# Mutating a nanobody against a bacterial zinc finger protein

The target is a bacterial zinc finger protein, or possibly one domain of it.

Target sequence: MAVELKEMVCITCPLGCRLELEIENGDIKAVYHHSCKRGIEYARQEYYDPRRMVTATASIEHGVMKRIPVRTSEPIPIKHINALLNAIYRLQLEAPLQIGTPVIRNFAGTGIDVITTRNLETIEEGC

Starting nanobody, numbered sequentially along the chain: DVQLQASGGGSVQAGGSLRLSCVASQNDLLGYQVGWYRQVPGSQRERVALINFDNTYYAGSVEGRFTISRDNAKNSIYLQMNNLKPEDSAVYYCRALGLPEYWGQGTQVTVSS

A model of the two together, with the target as the first chain:
Amino acid sequence: MAVELKEMVCITCPLGCRLELEIENGDIKAVYHHSCKRGIEYARQEYYDPRRMVTATASIEHGVMKRIPVRTSEPIPIKHINALLNAIYRLQLEAPLQIGTPVIRNFAGTGIDVITTRNLETIEEGC
Amino acid sequence: DVQLQASGGGSVQAGGSLRLSCVASQNDLLGYQVGWYRQVPGSQRERVALINFDNTYYAGSVEGRFTISRDNAKNSIYLQMNNLKPEDSAVYYCRALGLPEYWGQGTQVTVSS
């Protein structure tokens, strides 16, 4: 019998309650509420489908800056983060772009986009 | 692997019009910033027009004369070029930005005075 105890901090309340998860054969058997009863749903989400907002920069040509900041539209499953960062690294965008512009859509079928987080103007050459 | 094929070029007198087409061989263009570039031999390719969903950009030299548009059902983008000038003569390329290295073959536009 492979039983494992896992600790996590619940971030759904300001007290930061400490949770204890009893894991058997990869499944949650029990969630112990040492400090907070509201953490069961948080523990299940975090254990079975952990997600994170991802921020990064992408390369952009002809802009007032050479990189433009981007983020995911929603938290993305952790299992996709490495592939997502590689996709962002490969981007070669072109100024101008407006804030909130999707530059990658529906990444890996998740329904989650990568969007710009600022306006970035183009450099005009000469008069 | 996305390949873009530009077509619709040709010869026209100054003041004339042409409509360029660009068809992607695979994949939906909706998720990319796409656009038209042009190149005269010995020069770098220059931006002509870009479209990202509903947002458009035009180079100052073509603004008011050229119109970029997209047909998502046909996986295509278009460039309507009006009031053409000899300095518009170039090979025109389409590109899906974010997918470098896939310029495709261009289409020659020649405007005679």
């Amino acid at each position: 019998m492979a039983v494992e105890l896992k600790e996590m901090v619940c971030i759904t309340c300001p007290l930061g309650c400490r949770l204890e998860l009893e894991i058997e054969n990869g499944d949650i058997k029990a969630v112990y509420h040492h400090s907070c009863k509201r953490g069961i749903e948080y523990a299940r989400q975090e254990y079975y489908d952990p997600r994170r907002m991802v921020t990064a920069t992408a390369s952009i040509e002809h802009g007032v800056m050479k990189r433009i900041p981007v983020r995911t539209s929603e938290p993305i499953p952790i299992k996709h983060i490495n592939a997502l960062l590689n996709a962002i690294y490969r981007l070669q965008l072109e100024a101008p772009l407006q804030i909130g512009t999707p530059v990658i859509r529906n990444f890996a079928g998740t329904g989650i986009d990568v969007i710009t987080t600022r306006n970035l103007e183009t450099i005009e050459e000469g008069c | 692997d996305v390949q873009l094929q530009a077509s619709g070029g040709g010869s026209v007198q100054a003041g004339g019009s042409l409509r360029l087409s660009c068809v992607a061989s695979q994949n939906d263009l909706l998720g990319y910033q796409v656009g038209w570039y042009r190149q005269v031999p010995g020069s770098q390719r220059e931006r002509v027009a870009l479209i990202n969903f509903d947002n458009t950009y035009y180079a100052g030299s073509v603004e008011g004369r050229f119109t970029i548009s997209r047909d998502n059902a046909k996986n295509s983008i278009y460039l309507q070029m009006n009031n053409l000038k000899p300095e518009d003569s170039a090979v025109y390329y389409c590109r899906a930005l974010g997918l470098p290295e896939y310029w495709g073959q261009g289409t020659q536009v020649t405007v005679s005075s």

Every structure and binding outcome here is a computed prediction, not a measurement.

## Mutant 1: L50F, Y57D

For this mutant, we'd expect weaker binding than the starting design's. In CDR2, L50 originally rests against target E94 and Y57 against target P96. The mutant cannot be placed reliably, so its contacts are unknown. Phenylalanine may crowd the glutamate, and aspartate offers the proline no ring to lie on. The starting design remains the current lead.

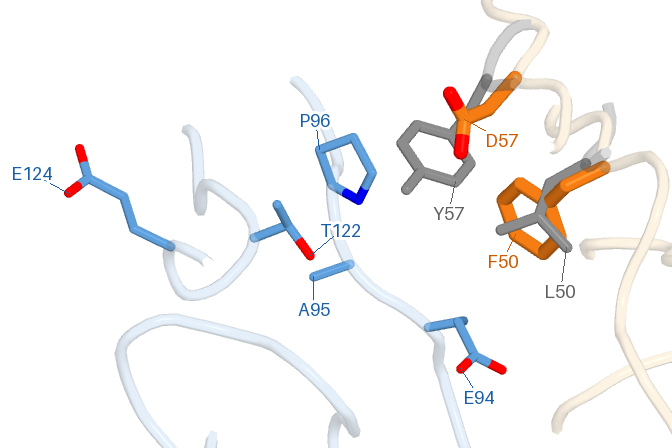
L50F and Y57D near target E94 and P96, with old side chains gray, new ones orange and target residues blue. These views use one predicted model apiece and draw its polar contacts as dashes; some don't hold up in repeat predictions, and the text doesn't count them.

## Mutant 2: N52Q, R95N

Binding to the target probably deteriorates. In the current lead, N52 in CDR2 meets target T101, while R95 in CDR3 only grazes target Q92 and E94. No dependable pose emerges for the mutant, and either the longer amide or the lost positive charge could be responsible.

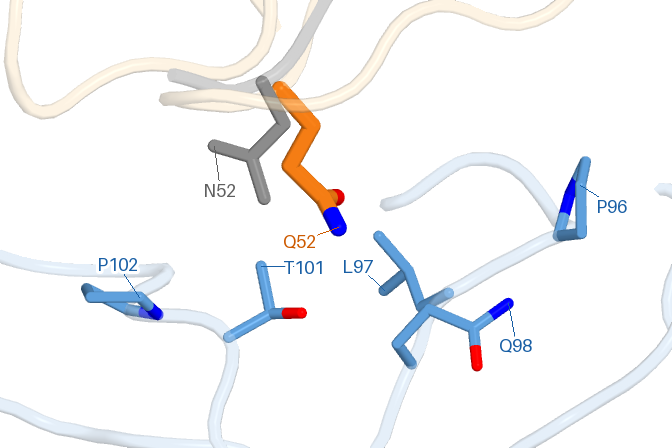
N52Q, overlaid on the earlier pose, near target P96 and T101.

## Mutant 3: F53W, Y57F, G98D

Under these mutations, predicted binding is worse. Binder F53 sits against target P102 and R105, Y57 covers target P96, and G98 hydrogen-bonds to target Q92, backbone to backbone. The mutant's placement is uncertain. Glycine's flexibility may suit that pairing, but the larger ring at 53 or the missing hydroxyl at 57 could also matter.

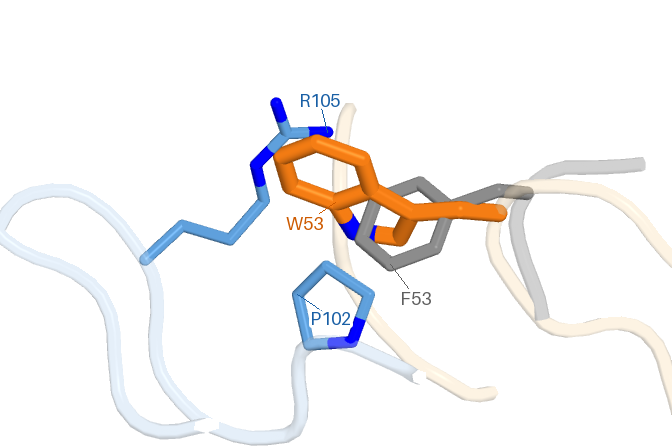
F53W, overlaid on the earlier pose, beside target P102 and R105.

## Mutant 4: L30Y, L97Y

We'd expect this mutant to bind more weakly than the current lead. L30 in CDR1 has no stable target contact, whereas L97 in CDR3 leans on target E94. A rigid ring may fit poorly there, though the model gives no trustworthy pose to check.

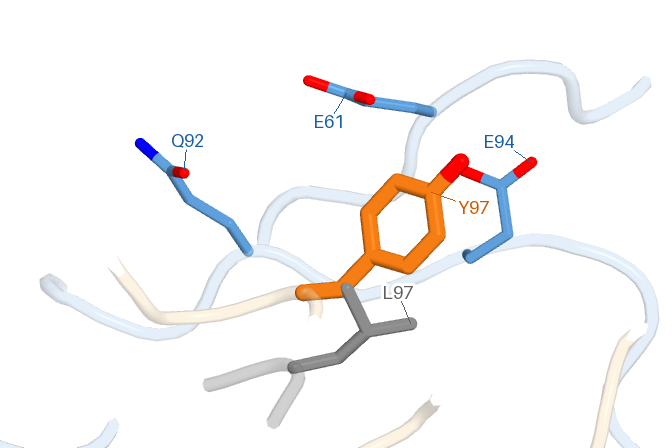
L97Y near target E61, Q92 and E94.

## Mutant 5: Q33K, P100E

With this pair, binding probably weakens. Q33 in CDR1 lies against target E94 and hydrogen-bonds to its backbone, and P100 in CDR3 brushes target R90. Both new charges look complementary, yet the mutant finds no settled pose. The geometry of the glutamine amide may be worth more than a nearby opposite charge.

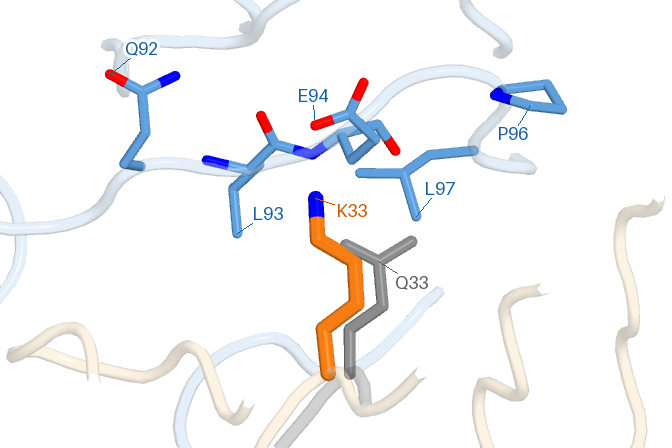
Q33K, overlaid on the earlier pose, near target L93 and E94.

## Mutant 6: D28I, G31F, Y32P

Under these CDR1 mutations, predicted binding is better. Y32 has no lasting contact, but P32 settles against the hydrophobic target V103. Position 28 stays out of contact, and F31 gives up glycine's faint touch on target V103, I104 and R105.

Elsewhere, binder R95 gains a salt bridge to target E94, and binder N52 trades contact with target T101 for a hydrogen bond to the target P96 backbone. A reshaped loop may seat the nanobody better, though no single mutation can take the credit. This becomes the current lead.

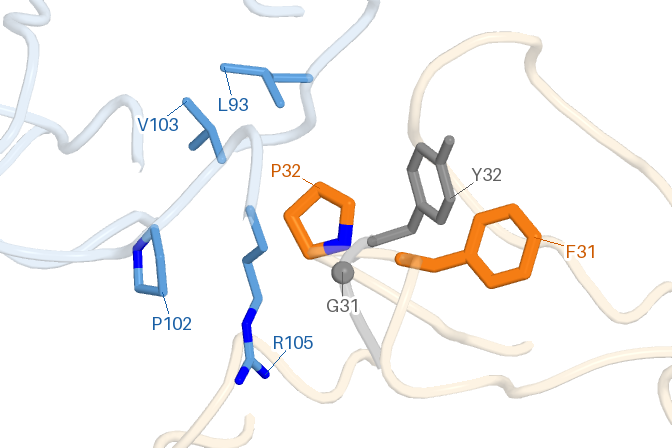
Y32P and G31F near target L93, V103 and R105.

## Mutant 7: R95L, L97M, E101A

Here we'd expect far weaker binding than the current lead's. Binder R95 forms salt bridges with target E61 and E94, binder L97 contacts target L93 and E94, and E101 skims target Q92. The mutant has no reliable pose. Leucine cannot pair with the glutamates, which plausibly explains part of the loss.

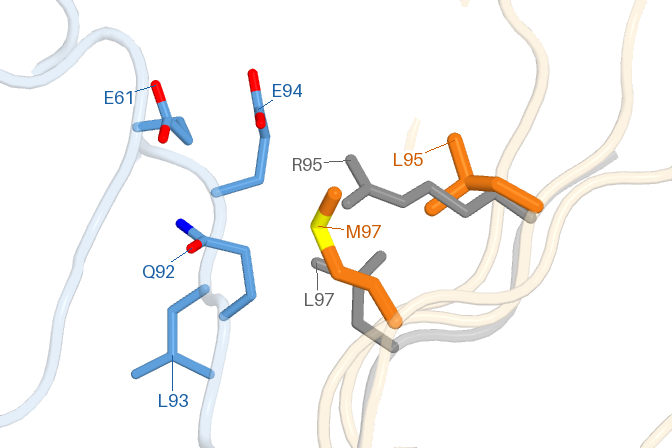
L97M and R95L near target E61, L93 and E94.

## Mutant 8: Y57V, L97S, L99F

Binding probably deteriorates sharply. The mutations alter packing by binder Y57 on target P96, binder L97 on target L93 and E94, and binder L99 on the target's helical A87 and R90. The new arrangement is unresolved. Valine and serine may leave gaps, while phenylalanine may be too bulky beside the helix.

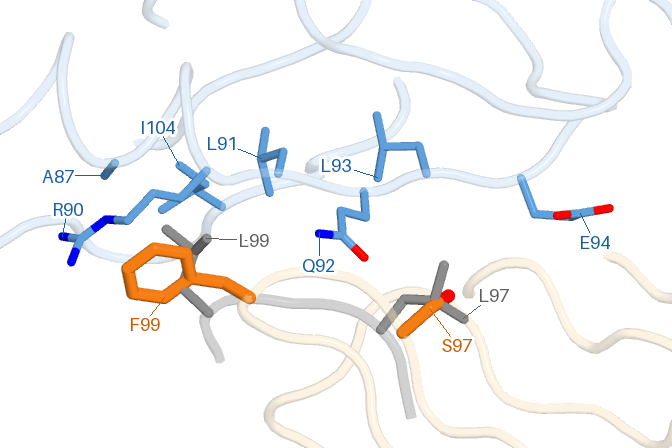
L99F and L97S near target A87, R90, L93 and E94.

## Mutant 9: L99I, E101S

Under this CDR3 pair, modelled binding is better. I99 keeps leucine's contacts with target A87 and R90 and adds target L91 and I104, suggesting that its branching suits this hydrophobic patch. Where E101 hardly reaches target Q92, the smaller S101 lies against it and hydrogen-bonds through both backbone and side chain. Binder P32 also picks up target L93. Both mutations join the current lead.

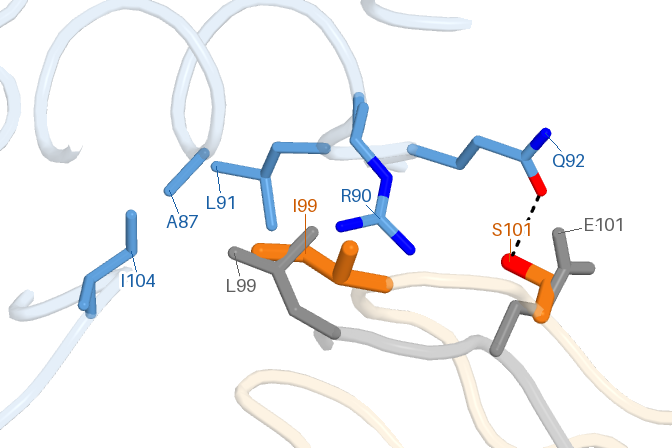
L99I and E101S near target R90, L91, Q92 and I104.

## Mutant 10: N52S, G98L, S101N

We'd expect binding to be much weaker than the current lead's. N52, which now rests on target L97 and T101, becomes a serine with only glancing contacts. L98 loses the backbone hydrogen bond to target Q92, and N101 loses serine's hold on that same residue. Binder F53 gains packing, but P32 leaves target L93 and V103. Releasing target Q92 is a likely contributor.

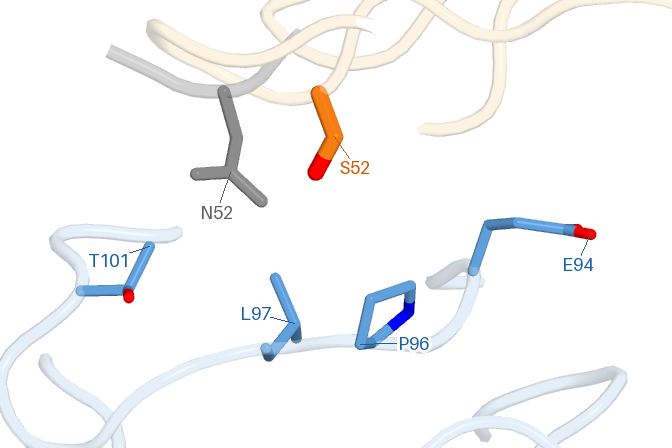
N52S near target E94, P96, L97 and T101.

## Mutant 11: R95N, L97R, G98Y

For this mutant, binding probably declines. N95 falls out of contact, and R97 takes over the salt bridges to target E61 and E94. Y98 keeps the backbone bond to target Q92, touches target L91 and hydrogen-bonds to the target V103 backbone.

However, the pose shifts, with binder P32 losing target L93 and V103 and binder Q33 exchanging target L97 for L93. Supplying the same charge from another position may cost fit elsewhere.

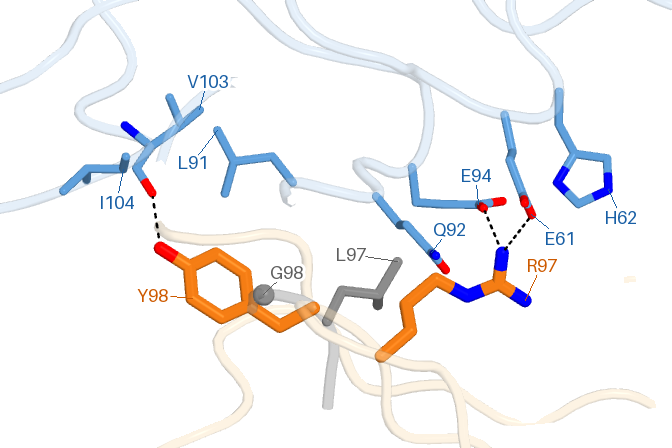
L97R and G98Y near target E61, L91, E94 and V103.

## Mutant 12: L29D, Q33N, R95Y

Under these mutations, computed binding is far worse. Binder L29 only brushes target R105, but Q33 bonds to the target E94 backbone and R95 pairs with target E61 and E94. The mutant cannot be positioned with confidence. Asparagine may be too short for that bond, and tyrosine lacks arginine's charge.

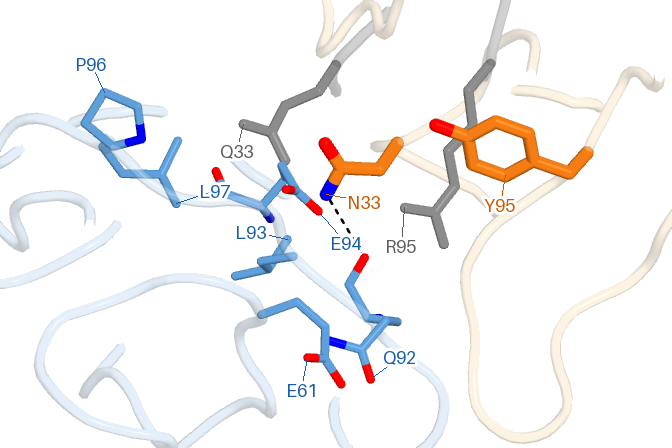
Q33N and R95Y near target E61, E94 and L97.

## Mutant 13: L50F, G98R

For this pair, we'd expect far weaker binding than the current lead's. Binder L50 flanks target E94, and G98 pairs with the target Q92 backbone. Both replacements add bulk, and no credible pose results. Crowding would fit the earlier loss involving L50F, but neither mutation is tested alone.

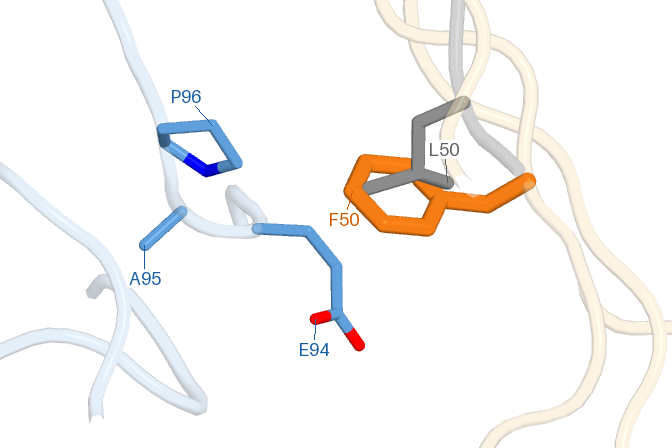
L50F beside target E94, A95 and P96.

## Mutant 14: L29I, L50N, L97I

Binding to the target probably worsens. I29 loses a marginal contact with target R105, and N50 only skims target E94, where leucine packs. I97 retains target E94 but not L93. Binder Q33 and N52 find new contacts, while P32 separates from target L93 and V103. Leucine's shape may suit positions 50 and 97 better than these similarly sized replacements.

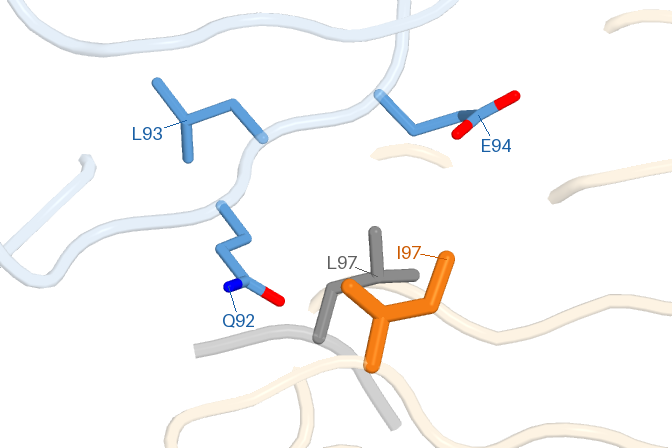
L97I near target Q92, L93 and E94.

## Mutant 15: L29Y, Y57Q, S101D

With these mutations, predicted binding is much worse. Binder L29 is peripheral, but Y57Q removes the ring on target P96, and S101D replaces the hydroxyl that bonds to target Q92 with a charged group. Either could hurt, and the mutant's pose is too uncertain to tell.

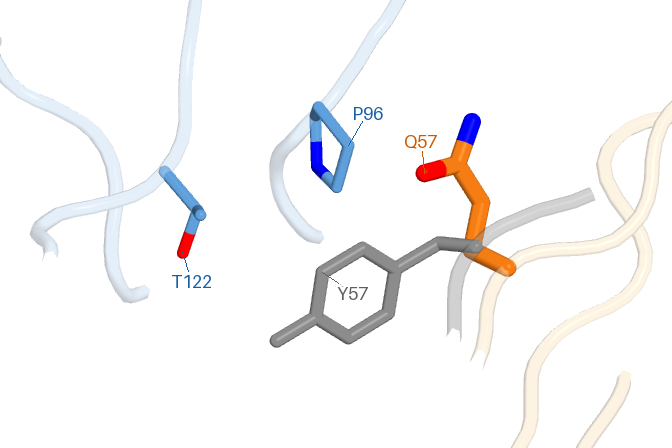
Y57Q near target P96 and T122.

## Mutant 16: L29V, P32D, P100G

We'd expect this mutant to bind more strongly than the current lead. D32 exchanges proline's packing on target L93 and V103 for a salt bridge with target R105. G100 forms a backbone hydrogen bond with target R90, plausibly helped by the flexibility and amide hydrogen that proline lacks. V29 makes no persistent contact.

Binder F53 gains target L97 and T101, while Q33 and N52 lose target L97 and R47 loses a salt bridge to target E125. The gains apparently outweigh these losses, and all three mutations enter the current lead.

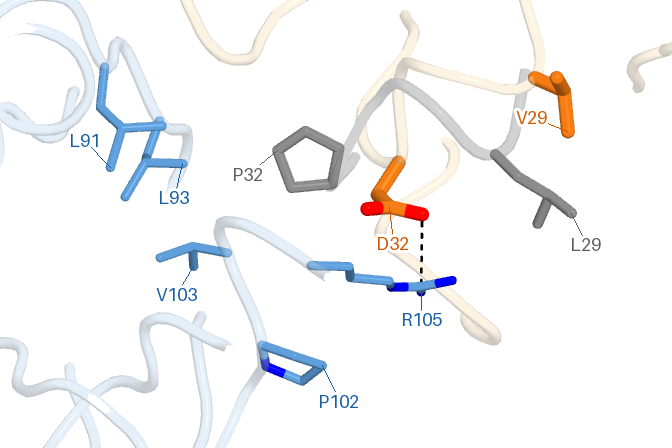
P32D and L29V near target L93, V103 and R105.

## Mutant 17: F53D, N55T

Binding probably deteriorates greatly. Binder F53 covers target L97, T101 and V103, whereas D53 gives up this packing for a salt bridge to target R105. Position 55 has no stable contact either way, and binder N52 regains target L97. The ion pair seems a poor substitute for covering a largely hydrophobic patch, and the mutations are dropped.

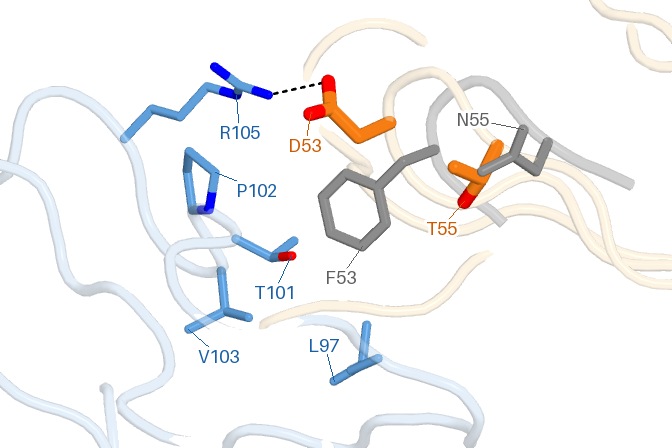
F53D and N55T near target L97, T101, V103 and R105.

## The final design and what the predictions favor

The best design is mutant 16, carrying D28I, L29V, G31F, Y32D, L99I, P100G and E101S relative to the start. Its predicted binding is far better than the starting design's, with moderate confidence in the interface.

Final sequence: DVQLQASGGGSVQAGGSLRLSCVASQNIVLFDQVGWYRQVPGSQRERVALINFDNTYYAGSVEGRFTISRDNAKNSIYLQMNNLKPEDSAVYYCRALGIGSYWGQGTQVTVSS

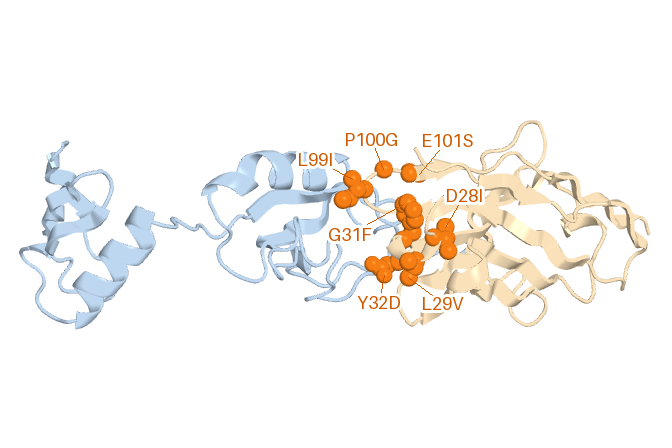
The final complex, with the target pale blue, the binder pale orange and side chains that differ from the start as orange spheres.

The predictions favor a binder that surrounds target E94. Framework R47 and CDR3 R95 supply positive charge, with R95 also reaching target E61. Q33 and framework Y37 provide hydrogen bonds, and leucines at 50 and 97 provide packing. In CDR2, the models favor aromatic F53 over target L97, T101 and V103, along with retaining N52 and Y57.

In CDR3, they favor glycines at 98 and 100 for backbone bonds to target Q92 and R90, isoleucine at 99 against target R90 and I104, and a small serine at 101 beside target Q92. An aspartate for target R105 fits at binder position 32, whereas at 53 it sacrifices aromatic packing.

The changes to avoid are removing or relocating the charge at 95, replacing Q33 or the leucines around target E94, enlarging 98, and stripping the rings from 53 or 57. Because every mutant combines mutations, these preferences for individual positions remain inferences.